Q: The target is an AlpA family transcriptional regulator from Pseudomonadota, or possibly one domain of it. The site mixes greasy helical side chains with charged residues and exposed backbone. How can a nanobody cover the greasy parts while satisfying the polar ones?

Target: MAQRTDTSTIPDALKNFDSLPDSANVRQSVVQGLVGCSAATVWRMVKRGSLPAPRKLSERVTTWNVGELRKALAE

Starting nanobody: QVQLVESGGGSVQAGGSLRLSCAASGNISSINAMGWFRQGPGKEREGVASIIIRYGITYYTDSVKGRFTISQDNAKNTIYLQMNSLKPEDTAMYFCAGMRPGQLKLLRREFYDYWGRGTQVTVSS

The two are predicted to dock like this:
């Protein structure tokens, strides 16, 4: 059985990820959904270089570029 | 442990269509993504199409974009590969594969943990 998330909240960007432009940026919750992992695991993947590094939109806003995520997921 | 069973392979003339199925059973909660890989004569196994099961997000190798569609039926724990406009170059053994959470490279065989036995697709001129 394919897993369905049991959370009451699924980010809109995750639901529509395939329709986002490569220039778009998404927050951590989308990245967690793509790789199926906790926040801690996402940051470990960033630290070891297996996941692209995020970009700062502002001092308090950290995002990932959709095009970079697609390349990492495909390649 | 996870079992993956492919079906739907066969022979077809160029321009034709086939639909492959892969049923998953066992500990399927350990799968984040599933994909189709193929191995042609004298070639290495290559990624064809992949899907993130939870959200239906899809990836395709360039040579099949617009011709192949990966999809899923979550109620049946099954993924599909609809193959249209088939070419002789698509002739290969097609394998279903499953990937655990926390992995990337959805078209790279090295990152898949579970594999089916494969189903043959033959496209004649």
């Amino acid at each position: 059985m394919a897993q369905r998330t049991d959370t009451s909240t699924i980010p809109d960007a995750l639901k529509n990820f395939d329709s986002l432009p490569d220039s778009a940026n998404v927050r951590q919750s989308v990245v967690q959904g793509l790789v199926g992992c906790s926040a801690a695991t996402v940051w470990r993947m960033v630290k070891r270089g297996s996941l692209p590094a995020p970009r700062k939109l502002s001092e308090r806003v950290t995002t990932w570029n959709v095009g970079e995520l697609r390349k990492a997921l495909a390649e | 442990q996870v079992q993956l069973v492919e079906s739907g392979g066969g022979s077809v003339q160029a321009g034709g269509s086939l639909r492959l199925s892969c049923a998953a059973s066992g500990n399927i909660s350990s799968i984040n993504a599933m994909g189709w890989f193929r191995q042609g004569p004298g070639k290495e196994r290559e990624g064809v199409a992949s899907i993130i099961i939870r959200y239906g997000i899809t990836y395709y190798t360039d040579s099949v974009k617009g011709r192949f569609t990966i999809s899923q039926d979550n109620a049946k724990n099954t993924i599909y590969l609809q193959m249209n406009s088939l070419k002789p170059e698509d002739t290969a053994m097609y394998f279903c594969a499953g990937m655990r959470p926390g992995q990337l490279k959805l078209l790279r065989r090295e990152f898949y943990d579970y594999w089916g036995r494969g189903t043959q697709v033959t496209v004649s001129s």

A: Each candidate tests that with substitutions in the baseline, the best design so far. All structures, and all verdicts on whether binding rises, falls or holds, are computed rather than measured. Numbering is sequential along each chain, without an antibody scheme. Substituted residues always belong to the binder, and the residues they touch belong to the target.

Q: In CDR1, S29 has no steady contact, while I52 in CDR2 rests on target L34. Is S29H with I52W expected to enhance or reduce affinity?

A: It is expected to reduce it. No reliable pose emerges. Tryptophan may be too large for the space beside L34, though the histidine could also contribute.

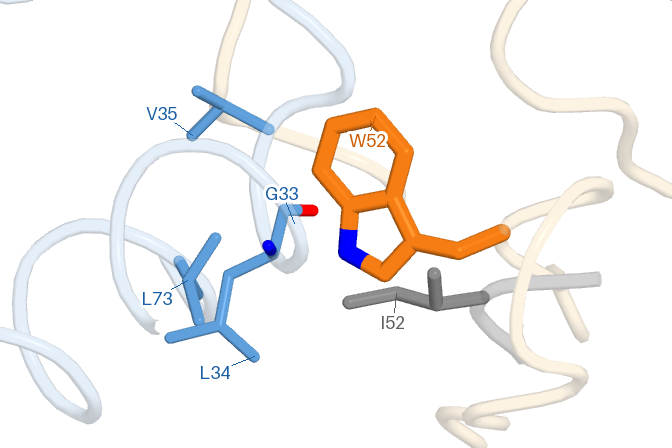
I52W near target G33, L34, V35 and L73, with the old side chain gray, the new one orange and target residues blue. In every panel, a dashed line is a polar contact in that particular model; some don't hold up in repeat predictions, and the text doesn't count them.

Q: Evaluate I31L with L104F. I31 has no regular partner, and L104 in CDR3 lies against target M45, S50, L51 and L73.

A: Predicted affinity decreases, and the binder's placement becomes uncertain. A rigid ring may fit that largely greasy patch less well than leucine.

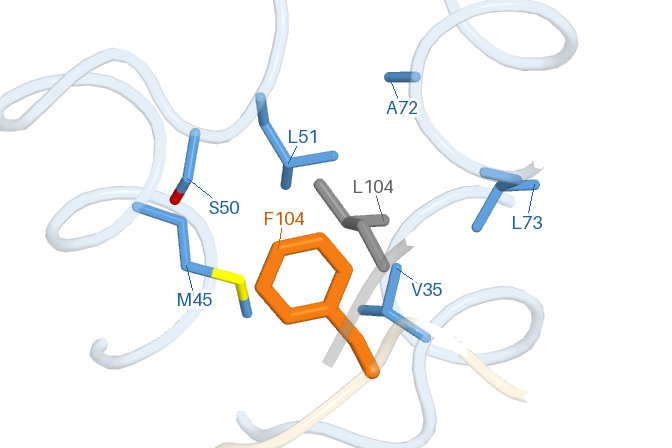
L104F beside target M45, S50, L51 and L73.

Q: I28 makes no lasting contact, and G102 forms a backbone-to-backbone hydrogen bond with target V35. Does the I28Y, G102Y variant hold on more tightly?

A: Seemingly not; its modelled grip loosens, with no dependable pose. Glycine allows backbones to approach closely, which tyrosine could obstruct.

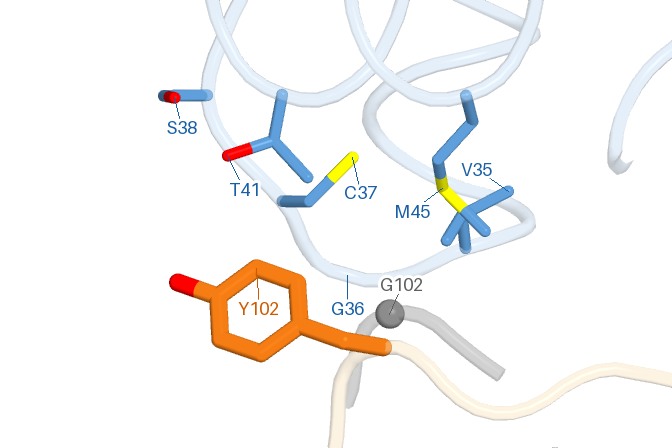
G102Y near target V35, G36 and C37.

Q: L107 grazes target L73 and A74, and R108 hydrogen-bonds to the E75 backbone. Should L107V with R108K enhance or reduce affinity?

A: It is expected to do neither. V107 meets A74 and E75, and K108 leans on E75 without the hydrogen bond. Binder L104 trades M45 for V35, and K105 loses its backbone bond to L73. Gains and losses plausibly cancel.

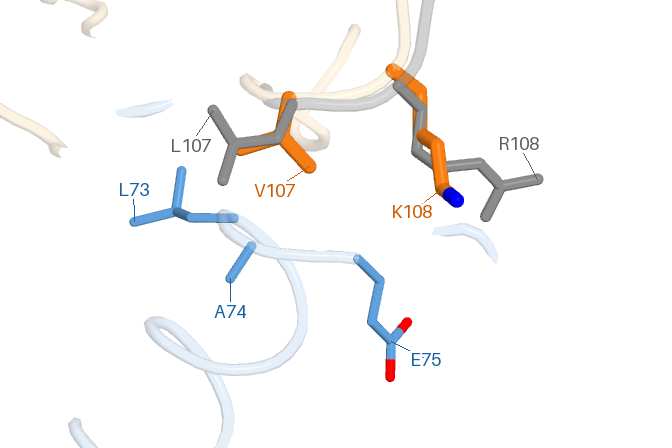
L107V and R108K beside target L73, A74 and E75.

Q: Y55 covers target I10, L14 and G33. L106 both touches L73 and bonds to it through the backbone. What is the effect of Y55H with L106V?

A: Computed affinity falls, and no convincing pose remains. The shorter valine may reach L73 poorly, or histidine may suit the nonpolar patch badly; the pairing leaves this open.

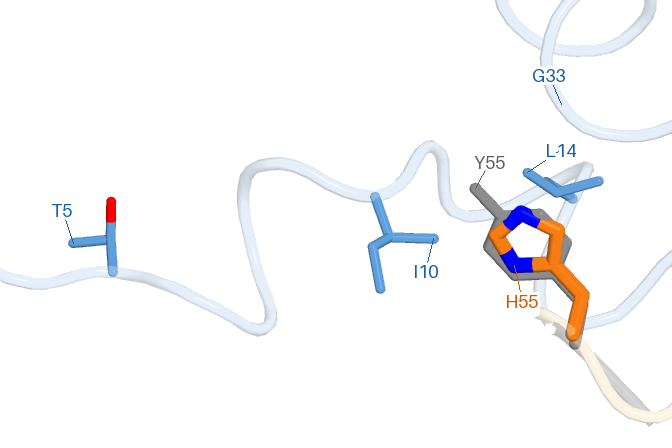
Y55H near target I10, L14 and G33.

Q: K105 makes backbone bonds with target A72 and L73 and lies against E75. Does K105L, with I31L at that noncontacting position, tighten the hold?

A: Apparently not; the predicted hold weakens and the pose is unresolved. Leucine may be awkward beside the target's acidic end, but I31L appears in both this and an earlier losing candidate, so blame is uncertain.

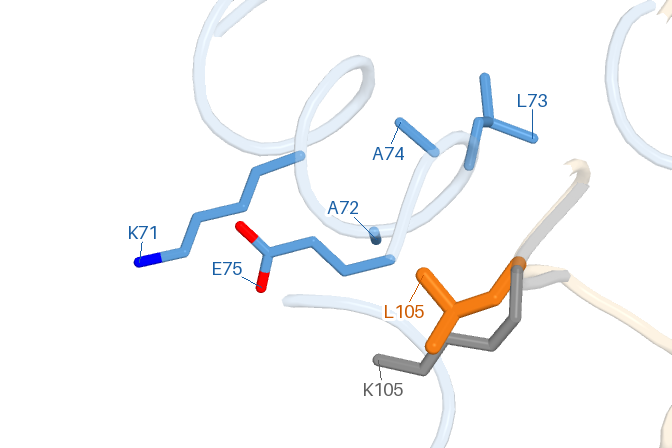
K105L, with the variant laid onto the earlier design's pose, near target A72, L73 and E75.

Q: Neither I31 nor R54 in CDR2 touches the target consistently. Is I31R with R54T expected to be enhancing or reducing?

A: Reducing, with no trustworthy pose. The contacts do not explain this.

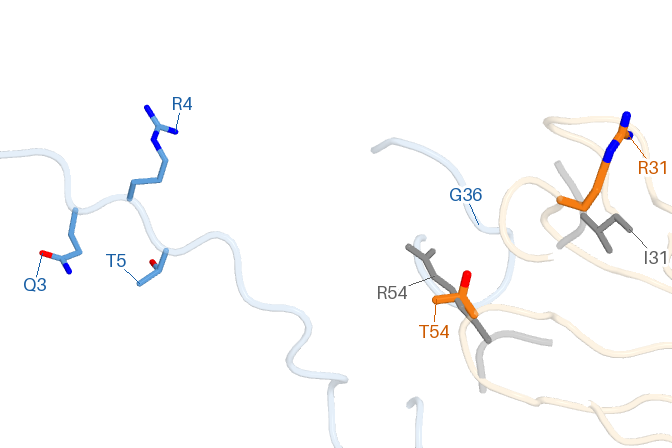
R54T and I31R near target Q3, R4, T5 and G36.

Q: Evaluate I57F with Y59H. I57 sits on target F17 and D18, and Y59 spans R70, L73 and A74.

A: There is no discernible effect on predicted affinity. F57 adds L73 to its partners, H59 keeps only A74, and binder T58 loses a hydrogen bond to D18. The larger residue at 57 may offset those losses.

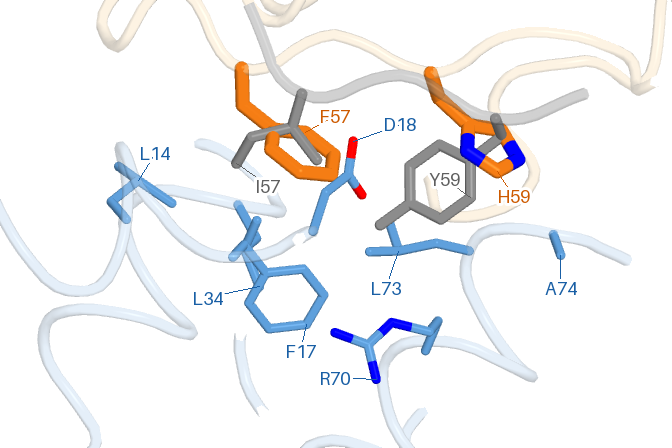
I57F and Y59H among target F17, D18, R70, L73 and A74.

Q: Does R54Q with L104W grip more tightly? R54 lacks a steady partner, while L104 occupies the patch around target M45 and L73.

A: Seemingly not; the computed grip slackens, and no pose is well supported. Both aromatic replacements at 104 accompany losses, suggesting limited room, although neither comes alone.

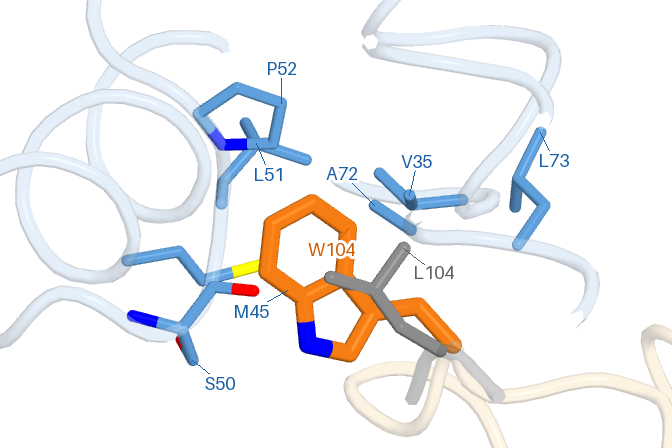
L104W, with the variant laid onto the earlier design's pose, near target M45, S50, L51 and L73.

Q: G56 only brushes target D18, and K105 has its backbone bonds to A72 and L73 plus contact with E75. Is G56L with K105G expected to enhance or reduce affinity?

A: It is expected to enhance it, and this becomes the baseline. L56 still only brushes D18, while G105 keeps just the L73 bond. The contacts show no gain, but glycine might let CDR3 bend more comfortably.

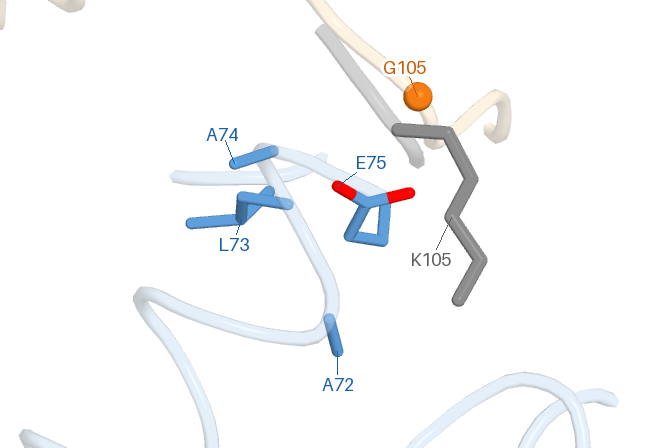
K105G beside target A72, L73, A74 and E75.

Q: I53 has no stable contact, and Y55 now rests on target L14 and G33. How do I53T and Y55G affect affinity?

A: Predicted affinity increases, and both are carried forward. T53 skims target R4, and G55 skims L14 and K15. Binder N32 gains contact with V35, I52 reaches L73, and Y59 swaps packing against R70 for a hydrogen bond to its backbone. Removing the ring may let neighboring residues settle differently, though T53 could share the credit.

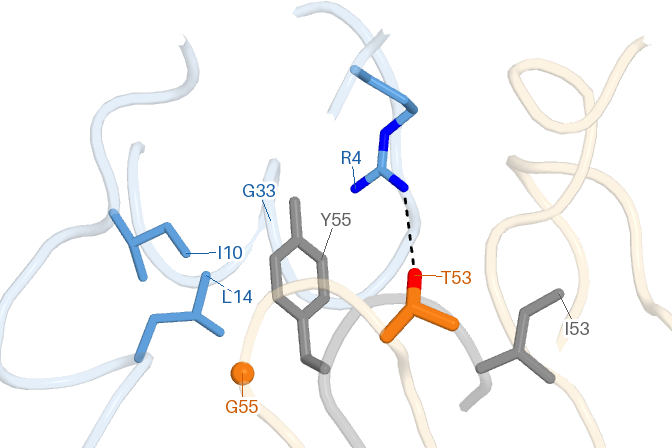
Y55G and I53T near target R4, I10, L14 and G33.

Q: I52 now touches target L34 and L73, and G102 bonds to the V35 backbone. Does the I52K, G102L variant hold more tightly?

A: No; its predicted grip loosens greatly, leaving no credible pose. Lysine would put charge against two leucines, and a side chain at 102 could again hinder backbone pairing.

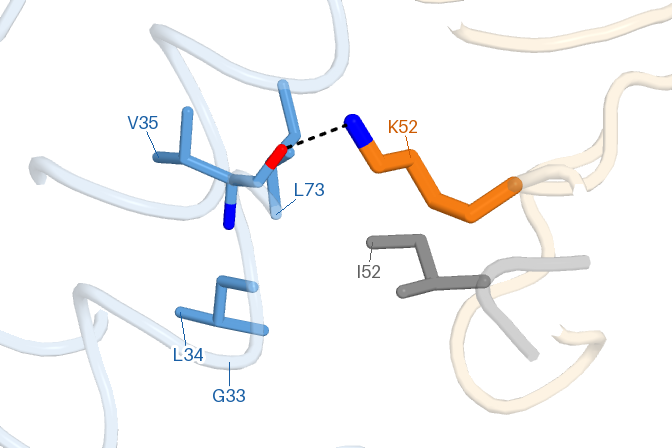
I52K near target L34, V35 and L73.

Q: L104 currently meets target M45, S50 and L73, while F111 in CDR3 grazes E75. Should L104T with F111Y be enhancing or reducing?

A: The prediction is enhancing, and both join the baseline. T104 sits on A72 and L73, and Y111 still only grazes E75. Binder Y59 regains packing against R70, while I52 loses L73. A compact residue may seat this loop better, consistent with the aromatic losses at 104, but its effect is not isolated.

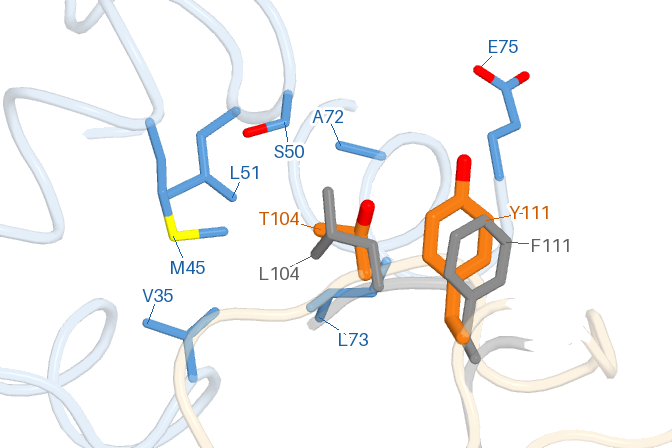
L104T and F111Y near target M45, S50, A72, L73 and E75.

Q: Evaluate G55M with L106F. G55 lightly touches target L14 and K15, and L106 holds L73 through packing and a backbone bond.

A: Computed affinity drops sharply, with no reliable placement. Methionine restores bulk at 55, and phenylalanine may crowd L73. Since valine at 106 also accompanies a loss, leucine's shape may matter.

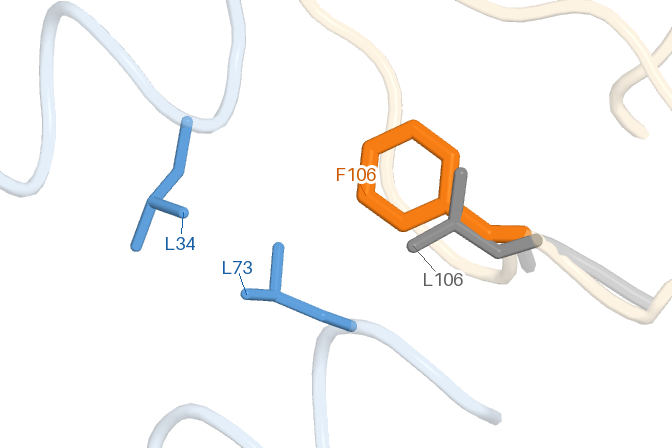
L106F beside target L34 and L73.

Q: R54 now skims target I10, L14 and G33, and Q103 in CDR3 skims V35 and M45. Does R54H with Q103F strengthen the grip?

A: Seemingly not; the modelled grip weakens. Both remain marginal contacts, with H54 also brushing T5. Binder I52 regains L73 and Y59 loses its packing on R70. That reverses shifts seen in the previous improvement, so the seating may be less favorable.

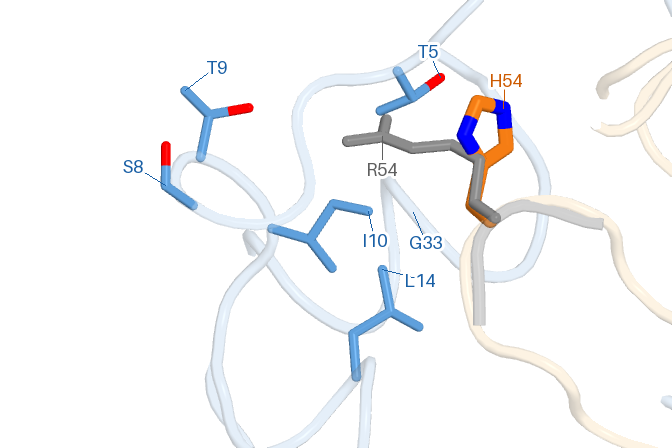
R54H near target T5, I10, L14 and G33.

Q: N32 hydrogen-bonds to the target's L34 backbone and touches V35. T58 bonds to D18 through both backbone and side chain. Is N32S with T58N expected to enhance or reduce affinity?

A: It is expected to reduce it greatly. S32 merely brushes V35 and G36, and N58 retains only the backbone bond. Serine is probably too short to reach L34, and the weakened hold on D18 may add to the loss.

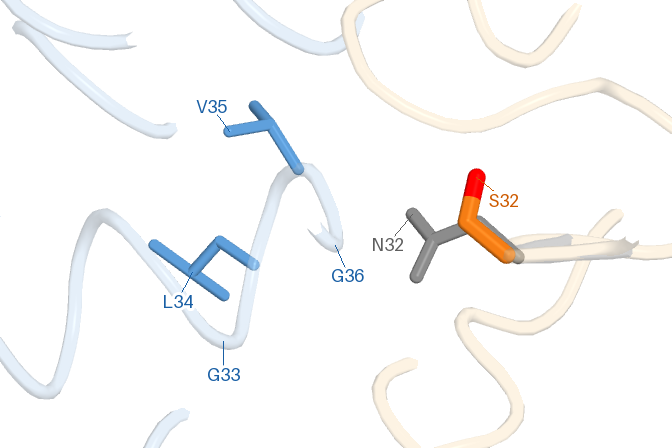
N32S near target L34, V35 and G36.

Q: Evaluate N32R with P101I. N32 has those contacts with target L34 and V35, and P101 in CDR3 lies on G36.

A: Predicted affinity decreases steeply, and the pose becomes indeterminate. Arginine may be too long to replace asparagine's bond, and losing proline could relax a useful loop shape.

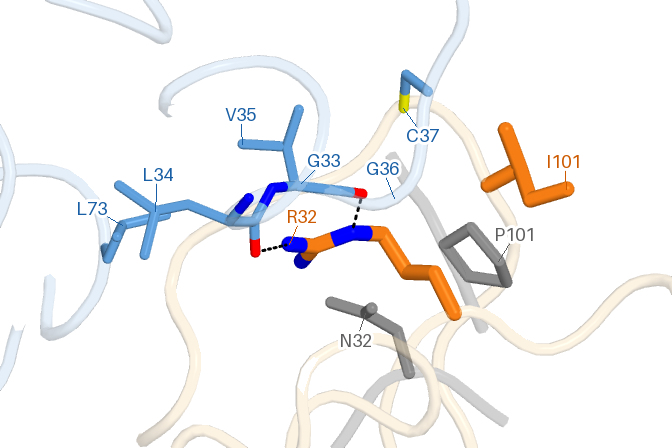
N32R and P101I near target L34, V35 and G36.

Q: T58 bonds to target D18, and Q103 grazes V35 and M45. Does the T58E, Q103L variant hold on more tightly?

A: Apparently not; its predicted grip stays similar, so the baseline stands. L103 remains peripheral. E58 keeps only the backbone bond and puts negative charge near D18. That tolerance suggests the threonine hydroxyl is dispensable, pointing toward N32S in the earlier large loss.

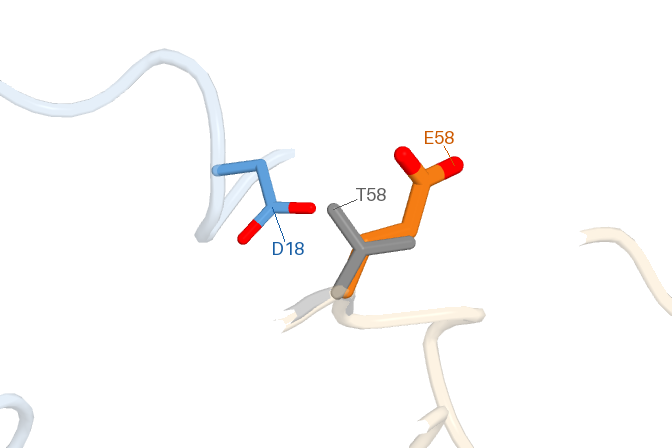
T58E beside target D18.

Q: G55 brushes target L14 and K15, and G105 pairs with the L73 backbone. Is G55S with G105F expected to be enhancing or reducing?

A: Strongly reducing, with no dependable pose. Either glycine may permit a bend or close approach that a side chain hinders.

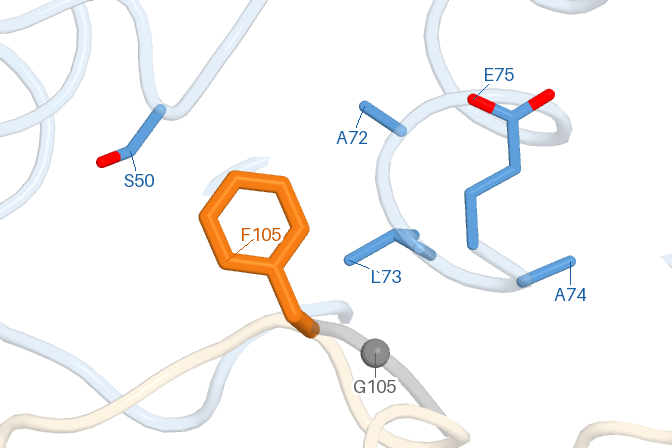
G105F near target S50, A72, L73 and E75.

Q: Which design comes out best overall?

A: The one carrying I53T, Y55G, G56L, L104T, K105G and F111Y. Its predicted binding is far better than the start's, with moderate confidence in the interface.

Final nanobody: QVQLVESGGGSVQAGGSLRLSCAASGNISSINAMGWFRQGPGKEREGVASIITRGLITYYTDSVKGRFTISQDNAKNTIYLQMNSLKPEDTAMYFCAGMRPGQTGLLRREYYDYWGRGTQVTVSS

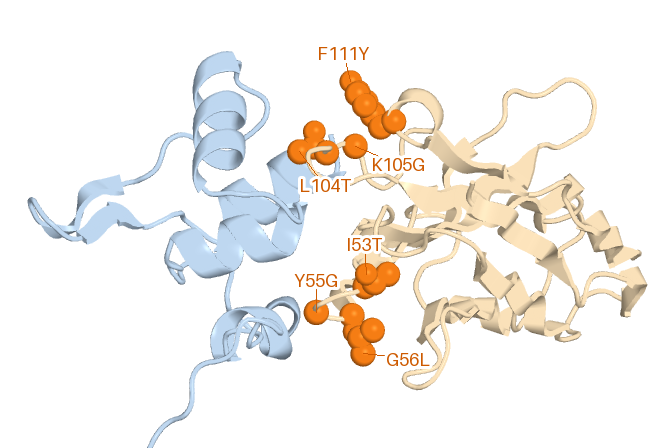
The final complex, with the target pale blue, the binder pale orange and side chains differing from the start as orange spheres.

Q: What does this target want from a binder?

A: The predictions favor backbone hydrogen bonds supported by modest nonpolar packing. Around target L34 to G36, they favor asparagine at binder 32, isoleucine at 52, proline at 101 and glycine at 102. At F17 and D18, they favor a hydrophobic residue at 57 and a backbone bond from 58, whose side chain seems more negotiable. Target L73 is the hub: binder Y59, a compact T104 and L106 pack against it, while the backbones of G105 and L106 bond to it.

Glycine is favored at 55 and 105. The predictions discourage bulk there and at 102, aromatic rings at 104 and 106, and charge or a large ring at 52. Because the substitutions come in pairs, each single-position preference remains an inference.